# Ranked variants of a minibinder against UPF0225 protein ERS370011_02718

The starting design is a helical minibinder of 63 residues, and the prediction cannot say with confidence how it sits on its target, UPF0225 protein ERS370011_02718. Nothing here is measured: all structures and effects on binding come from computation.

Target sequence: MSAKLLACPCGSGIDYPACCGRWHHGEAAAPDAASLMRSRYSAFVLDELDYLLRTWHPASRPASLTPNPPDLKWLGLQVRRHEQQDDSHARVEFVARYRQAGRATRLHEISRFEKIEGRWYYLDGDFPS

Starting design: MTREQRLARRAVELAPEYSPMARAIALRALFLANRARTERQRRYVRRYFEVLAEIFGEEFLNQ

The two are predicted to dock like this:
């Protein structure tokens, strides 16, 4: 495999198959909210749409998603903070960046996660200034 | 229908042309807009529209 295909998009420094790929391919559920958040970023990069839907909290899950348009380039992820509030609730603060049609977008979000029957789900998030 | 509900529905219509992240944000805004009861809750939804305007262009806010 080329070096490009080996690195996990989440920026962990670990190769994708041993990193987010484990969760994408169903070997196990992501073990905590930060791991889930990293794996959802990688899923956006790789158009793993089924993974995004099945890790979305049932209360807020959309009916479908659309893949990346051809001109979109993901630029990276920075996880800033992981706070586990109790056994079933957590927040993860991150910055994700991408470029499309020459315009860069910076998404800064504090995402909320809930654990249901042993599995973490993405619920929603706040956008700090 | 409130302004927040109209804008959120418009964002959901626009988002497929941009990115799956934009669609995810638009769907969250619609979920929240449909449940907003107070001005504080509506202000919270408007933060989502500010993010979406960075993606779609400022003209989005004039819908």
């Amino acid at each position: 495999m080329s070096a490009k295909l080996l690195a996990c998009p989440c920026g962990s420094g670990i190769d994708y198959p041993a990193c987010c790929g484990r969760w994408h391919h169903g070997e196990a559920a992501a073990p905590d909210a930060a791991s889930l958040m990293r794996s959802r970023y990688s899923a956006f990069v790789l158009d793993e749409l089924d993974y995004l839907l099945r890790t979305w909290h049932p209360a807020s899950r959309p009916a479908s998603l659309t893949p990346n348009p051809p001109d979109l380039k993901w630029l990276g992820l920075q996880v800033r903070r992981h706070e586990q509030q109790d056994d079933s609730h957590a927040r993860v603060e991150f910055v994700a960046r991408y470029r499309q049609a020459g315009r860069a977008t910076r998404l800064h979000e504090i995402s909320r996660f809930e654990k249901i029957e042993g599995r973490w789900y993405y619920l929603d998030g706040d956008f700090p200034s | 229908m409130t302004r927040e509900q109209r804008l959120a529905r418009r964002a959901v219509e626009l988002a497929p042309e941009y990115s799956p992240m934009a669609r995810a944000i638009a769907l969250r805004a619609l979920f929240l807009a449909n449940r907003a009861r107070t001005e504080r809750q509506r202000r919270y939804v408007r933060r989502y529209f500010e993010v979406l305007a960075e993606i779609f262009g400022e003209e989005f806010l004039n819908q």

Each mutant makes one change to the incumbent, the best-ranked design up to that point, and is compared with it. Changes are always in the binder.

## 1. M21I

Isoleucine replaces Met21 in the binder's second helix. With the starting pose uncertain, the methionine has no reliable partners.

Predicted binding is reduced, and the starting design remains the incumbent. The mutant is not placed with confidence either, so contacts cannot explain the result.

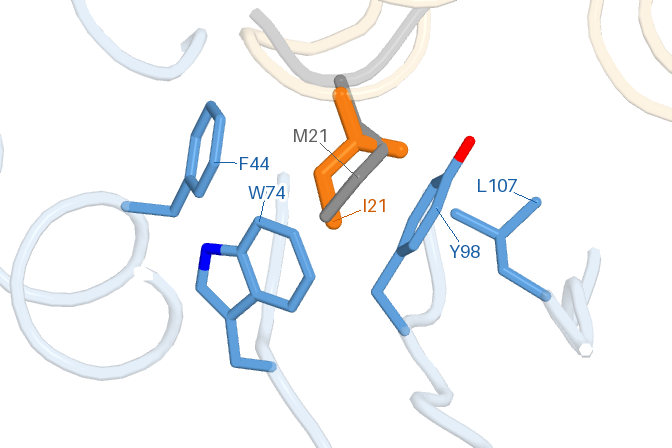
M21I, with the old side chain in gray, the new one in orange, and target Phe44, Trp74, Tyr98 and Leu107 in blue. The close-ups each come from a single predicted structure, whose polar contacts are dashed; the text counts only contacts that most of the models share.

## 2. M21Q

The same binder methionine, its contacts still unknown, becomes glutamine, which is similar in length but polar.

This also reduces predicted binding, and Met21 stays. The pose remains unsettled, though the two results together may reflect a preference for a side chain that is both flexible and nonpolar.

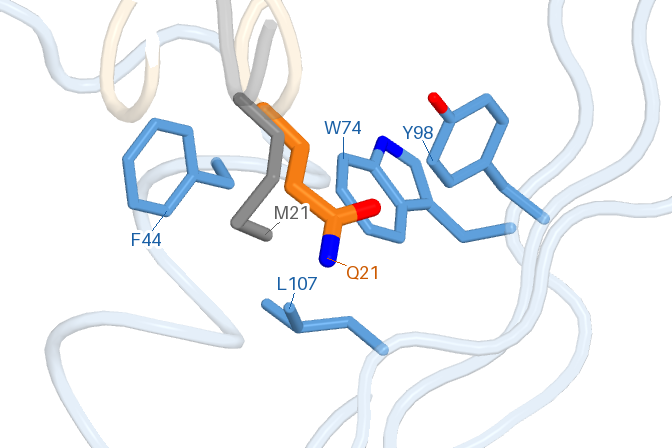
M21Q, shown with target Phe44, Trp74, Tyr98 and Leu107.

## 3. R28K

Further along helix 2, binder Arg28 becomes lysine, keeping its positive charge. No contacts can yet be assigned to the arginine.

The mutant shows reduced predicted binding and is dropped. Lysine is shorter and offers fewer hydrogen-bonding options, but without a dependable pose that explanation is only a guess.

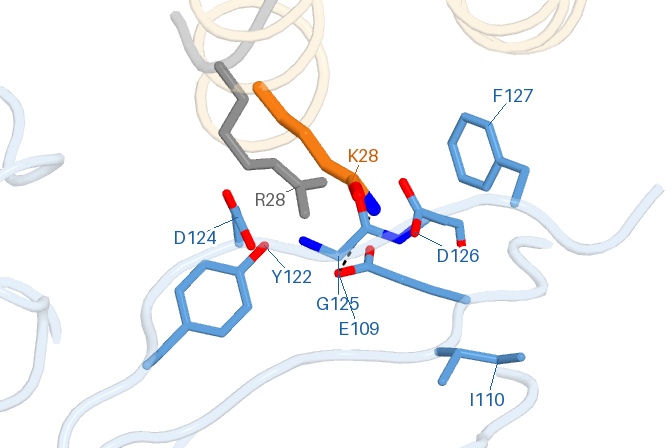
R28K among target residues including Glu109, Tyr122, Asp124 and Phe127.

## 4. Y44R

In the binder's third helix, Tyr44, which likewise has no established partners, is changed to arginine.

Predicted binding is greatly improved, and Y44R is carried forward. The binder now has a defined pose, in which Arg44 forms salt bridges with target Asp124 and Asp126 and a hydrogen bond to the backbone of Gly125 between them. Pairing with this acidic strand, which neutral tyrosine cannot do by charge, probably outweighs any repulsion from nearby target Arg112.

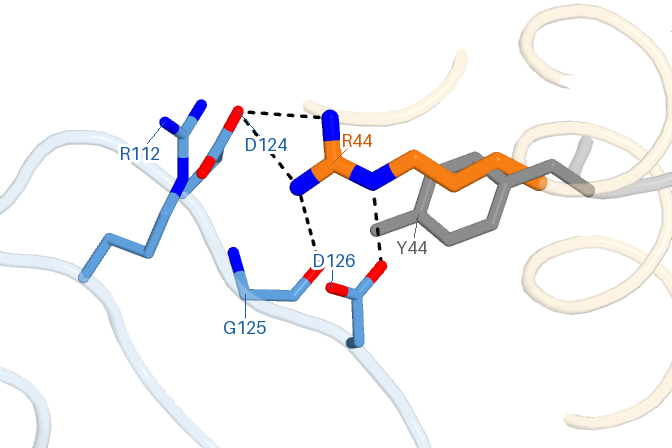
Y44R with target Arg112, Asp124, Gly125 and Asp126.

## 5. R47M

Binder Arg47, one turn further along helix 3, lies against target Phe127 and hydrogen-bonds to the backbone of that residue and Pro128. This mutant substitutes methionine.

The change reduces predicted binding, so Arg47 is retained. Methionine touches only target Ser129, and its side chain cannot donate hydrogen bonds. A new backbone hydrogen bond between binder Glu54 and target Arg103 apparently does not make up for the lost hold on the target's tail.

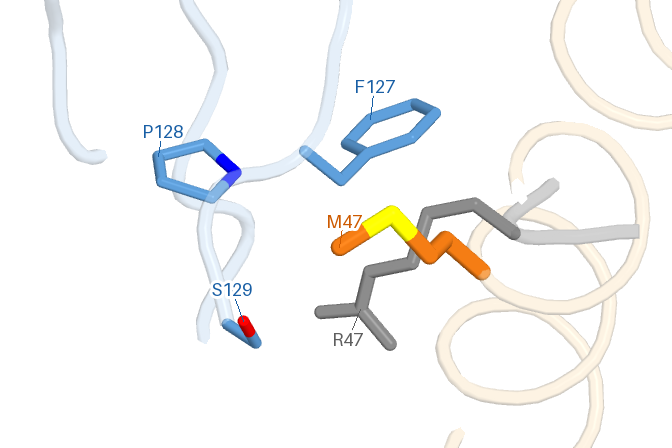
R47M beside target Phe127, Pro128 and Ser129.

## 6. A24Q

Ala24, in binder helix 2, rests against target Phe44 and Trp56. It is replaced by the longer, polar glutamine.

A large improvement in predicted binding makes this mutant the incumbent. Gln24 keeps both aromatic neighbors, adds packing against target Tyr122, and hydrogen-bonds to target Arg40 and Tyr122. Elsewhere, binder Pro20, Met21 and Ile55 gain contacts with target Trp74, Ala96 and Leu107, respectively. Glutamine seems to reach polar groups beyond alanine's range and to seat the binder more closely.

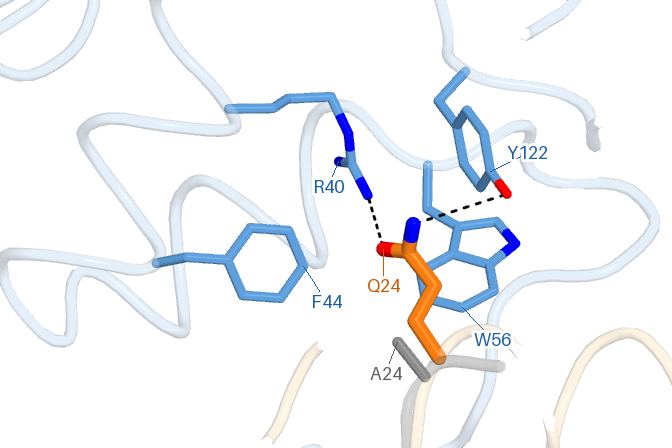
A24Q with target Arg40, Phe44, Trp56 and Tyr122.

## 7. P20L

At the start of helix 2, binder Pro20 contacts target Phe44, Asn68 and Trp74. Leucine takes its place.

Predicted binding is improved, and P20L joins the incumbent. Leu20 gives up target Trp74 but nestles among target Phe44, Asp47, Leu49, Leu65 and Asn68, with a backbone hydrogen bond to Asn68. Binder Met21 gains target Phe94, while binder Arg23 shifts from target Thr66 to Leu65. Leucine probably fills this largely nonpolar pocket better, and unlike proline it has a backbone NH to donate.

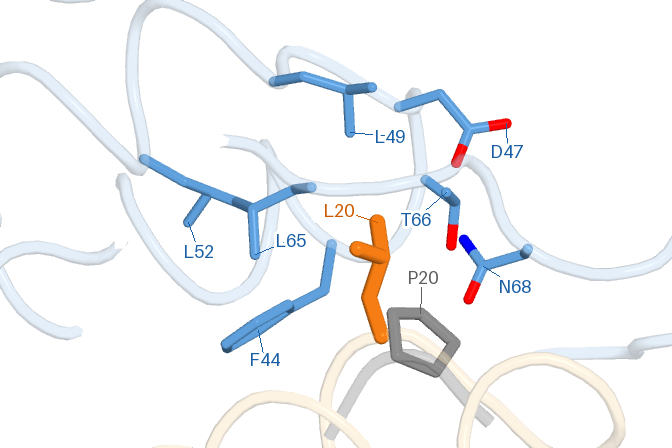
P20L among target residues including Phe44, Asp47, Leu49, Leu65 and Asn68.

## 8. Y18F

Binder Tyr18, at the end of helix 1, makes a backbone hydrogen bond to target Gln100. Changing it to phenylalanine removes the ring's hydroxyl.

Predicted binding is essentially unchanged, and the incumbent stands. Phe18 keeps the bond, as expected for an interaction that does not use the hydroxyl. The mutant lacks a backbone hydrogen bond between binder Glu54 and target Arg103, at no evident cost.

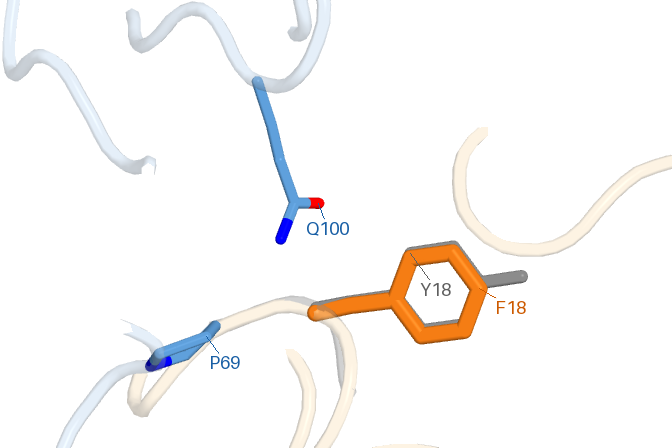
Y18F near target Pro69 and Gln100.

## 9. I55E

In helix 3, binder Ile55 touches target Thr105 and has a backbone hydrogen bond to target Arg103. The change puts a negatively charged glutamate here.

The result is about level in predicted binding, so Ile55 stays. Glu55 still touches target Thr105, and it both contacts and hydrogen-bonds to target Tyr98. Among several nearby shifts, binder Ser19 loses its own bond to that tyrosine and binder Tyr18 loses its bond to target Gln100. The gains and losses plausibly cancel.

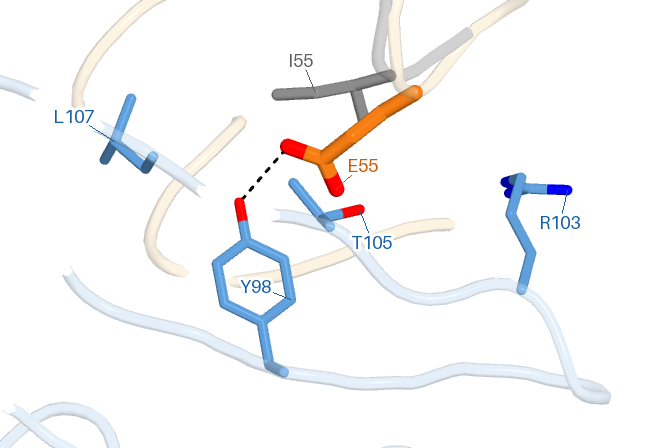
I55E with target Tyr98, Arg103, Thr105 and Leu107.

## 10. S19G

Ser19, in the loop between the binder's first two helices, leans on target Tyr98 and hydrogen-bonds to it. Glycine removes the side chain altogether.

This leaves predicted binding much as it was, and the change is not kept. Gly19 only grazes target Asn68, Pro69 and Leu72, and the backbone bond from binder Tyr18 to target Gln100 disappears. The hydrogen bonds around this loop appear to contribute little overall.

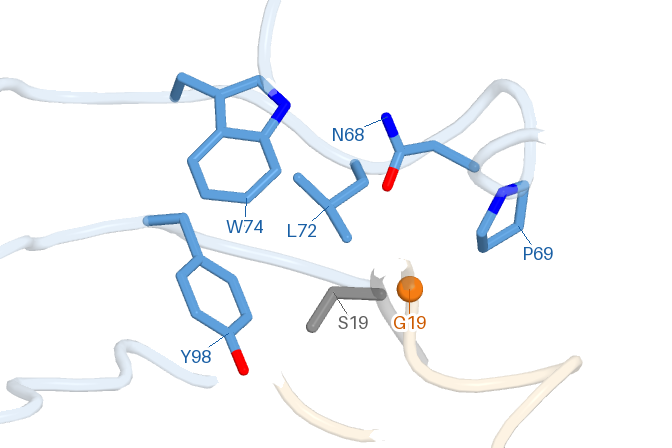
S19G with target Asn68, Pro69, Leu72, Trp74 and Tyr98.

## 11. L20R

Binder Leu20 sits among target Phe44, Asp47, Leu49, Leu65 and Asn68, with a backbone hydrogen bond to the last. Here it becomes arginine.

Predicted binding is sharply reduced, and the incumbent keeps its leucine. The binder can no longer be placed reliably, so there are no new contacts to describe. A long, charged side chain is probably a poor fit for a mostly hydrophobic pocket that accepts proline or leucine, even with target Asp47 close by.

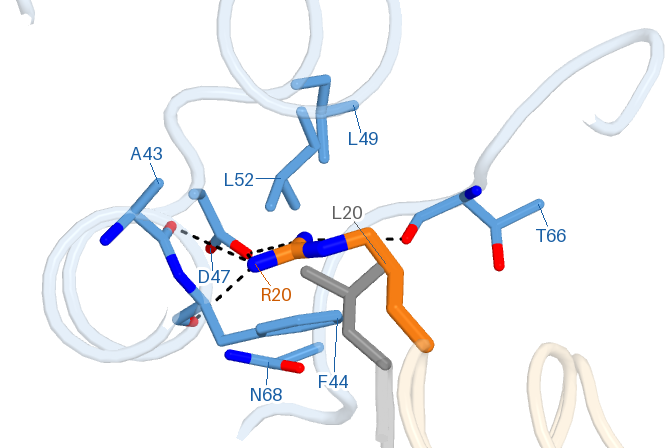
L20R among target residues including Phe44, Asp47, Leu49, Leu52 and Asn68.

## 12. R23Q

Arg23, in binder helix 2, lies against target Leu65 without a polar partner on the target. It is changed to glutamine.

The mutant has improved predicted binding and becomes the incumbent. Gln23 contacts target Thr66 and hydrogen-bonds to its backbone, and binder Pro16 now touches the same threonine. The shorter, neutral amide seems better matched to the backbone of this target loop.

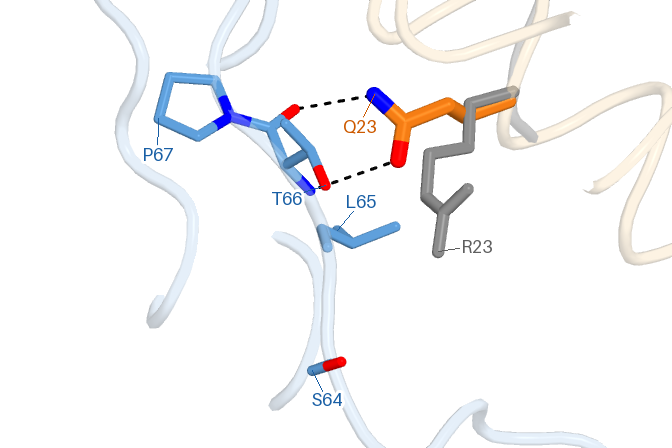
R23Q alongside target Ser64, Leu65, Thr66 and Pro67.

## 13. Y48R

Binder Tyr48, in helix 3, rests on target Phe127 and hydrogen-bonds to the backbone of target Gly125. This mutant carries arginine instead.

There is no appreciable change in predicted binding, and Tyr48 remains. Arg48 preserves both interactions and adds a salt bridge to target Asp124, but binder Arg44 loses its bond to target Gly125. The two arginines may be competing for a patch that one already serves.

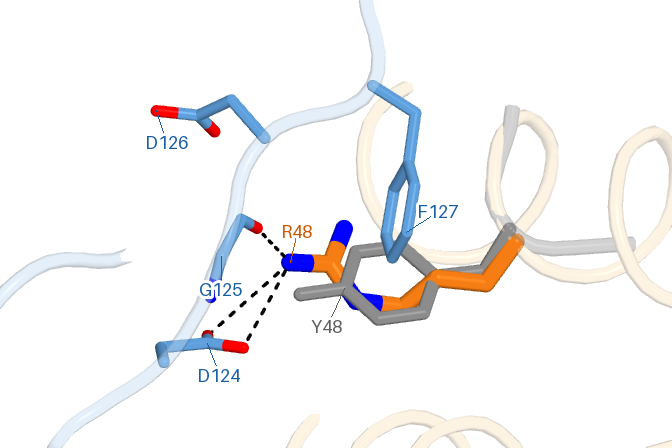
Y48R with target Asp124, Gly125, Asp126 and Phe127.

## 14. Y18F

Phenylalanine again replaces binder Tyr18, now in an incumbent that includes R23Q. The tyrosine's contact is still its backbone hydrogen bond to target Gln100.

Predicted binding holds about steady, and the change is set aside. The backbone bond survives, while binder Phe31 loses contact with target Ala59. The hydroxyl looks dispensable in this background too.

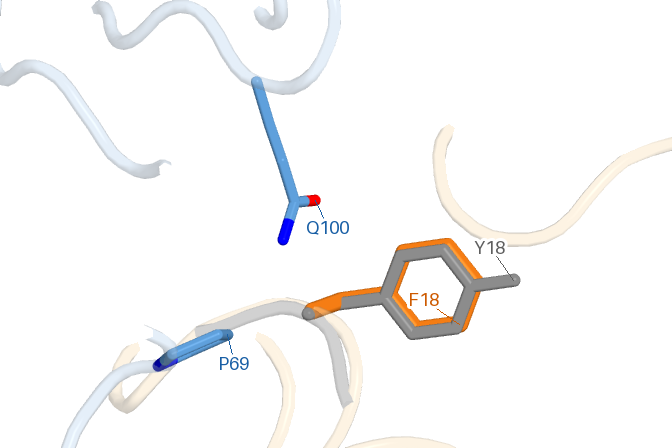
Y18F in the R23Q background, with target Pro69 and Gln100.

## 15. Y18H

Binder Tyr18, bonded through its backbone to target Gln100, is changed to histidine, a smaller and more polar ring.

Mutant and incumbent are about equal in predicted binding, so tyrosine stays. His18 makes the same bond, although binder Ile55 parts from target Thr105. As with phenylalanine, the choice of ring probably matters little because the main chain makes the contact.

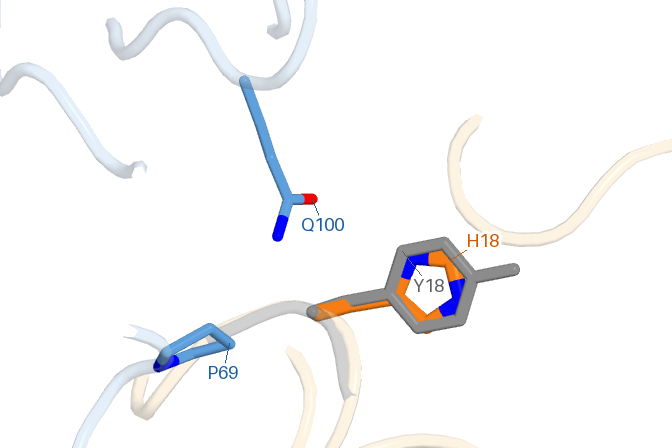
Y18H near target Pro69 and Gln100.

## 16. Y48F

This change removes the hydroxyl from binder Tyr48, which hydrogen-bonds to the backbone of target Gly125 and lies against target Phe127.

Predicted binding is effectively unchanged, and the incumbent is retained. Phe48 loses the hydrogen bond but keeps the packing. Tyrosine, arginine and phenylalanine all contact target Phe127 and rank alike, which suggests that the bond is optional.

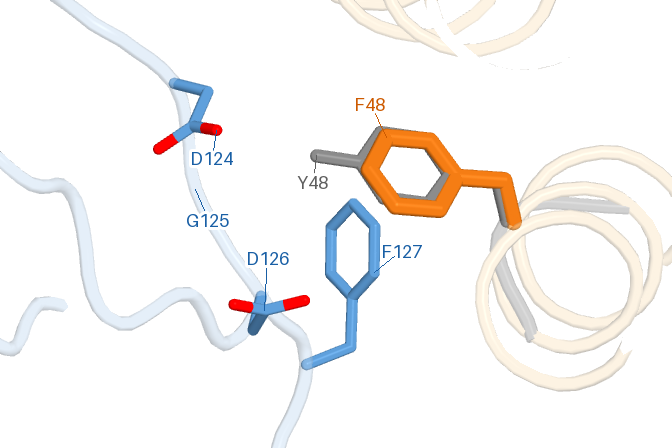
Y48F with target Asp124, Gly125, Asp126 and Phe127.

## 17. L27Y

Leu27, in binder helix 2, touches target Trp56 and Pro62. The bulkier tyrosine replaces it.

The change makes little difference to predicted binding and is not adopted. Tyr27 keeps both contacts and extends to target Leu65. The site appears to have room for a ring without rewarding the added contact.

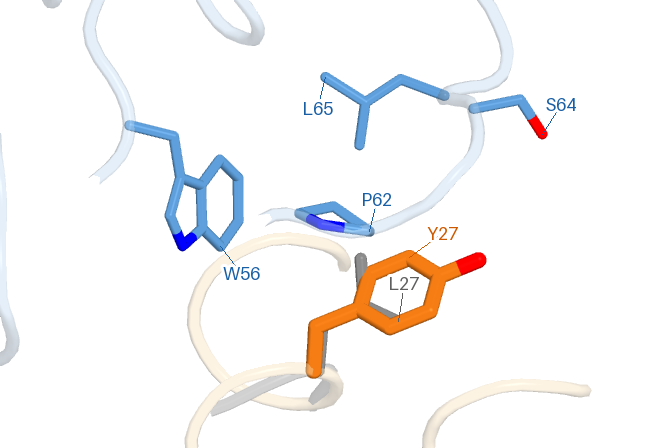
L27Y with target Trp56, Pro62, Ser64 and Leu65.

## The best-ranked design

The best design overall is mutant 12, which combines Y44R, A24Q, P20L and R23Q. Its predicted binding is greatly improved over the start, and its interface is modelled with confidence.

Final design: MTREQRLARRAVELAPEYSLMAQQIALRALFLANRARTERQRRRVRRYFEVLAEIFGEEFLNQ

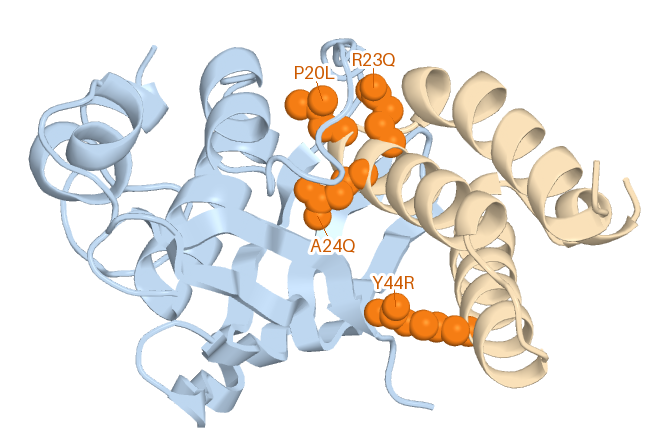
The whole final complex, with the target in pale blue, the binder in pale orange, and the side chains that differ from the start as orange spheres.

## What this target wants from a binder

The predictions favor a second helix that combines nonpolar packing with well-placed amides. Binder position 20 does best with leucine, in the pocket lined by target Phe44, Leu49, Leu52 and Leu65. Position 24 favors glutamine, which reaches target Arg40 and Tyr122, and position 23 favors glutamine against the backbone of target Thr66. In the final model, binder Met21 lies among target Phe44, Trp74, Ala96 and Leu107, and binder Arg28 pairs with target Glu109. Both outrank their replacements, though only in comparisons with uncertain poses.

On helix 3, the predictions favor arginine at binder position 44, facing target Asp124 and Asp126, and at position 47, bonding to the backbone of target Phe127 and Pro128. Binder positions 18, 19, 27, 48 and 55 tolerate the changes tried without benefiting from them, so an extra contact is not in itself an improvement.

The main thing to avoid is arginine in the hydrophobic pocket at binder position 20. Predicted binding is also reduced by isoleucine or glutamine at 21, lysine at 28 and methionine at 47.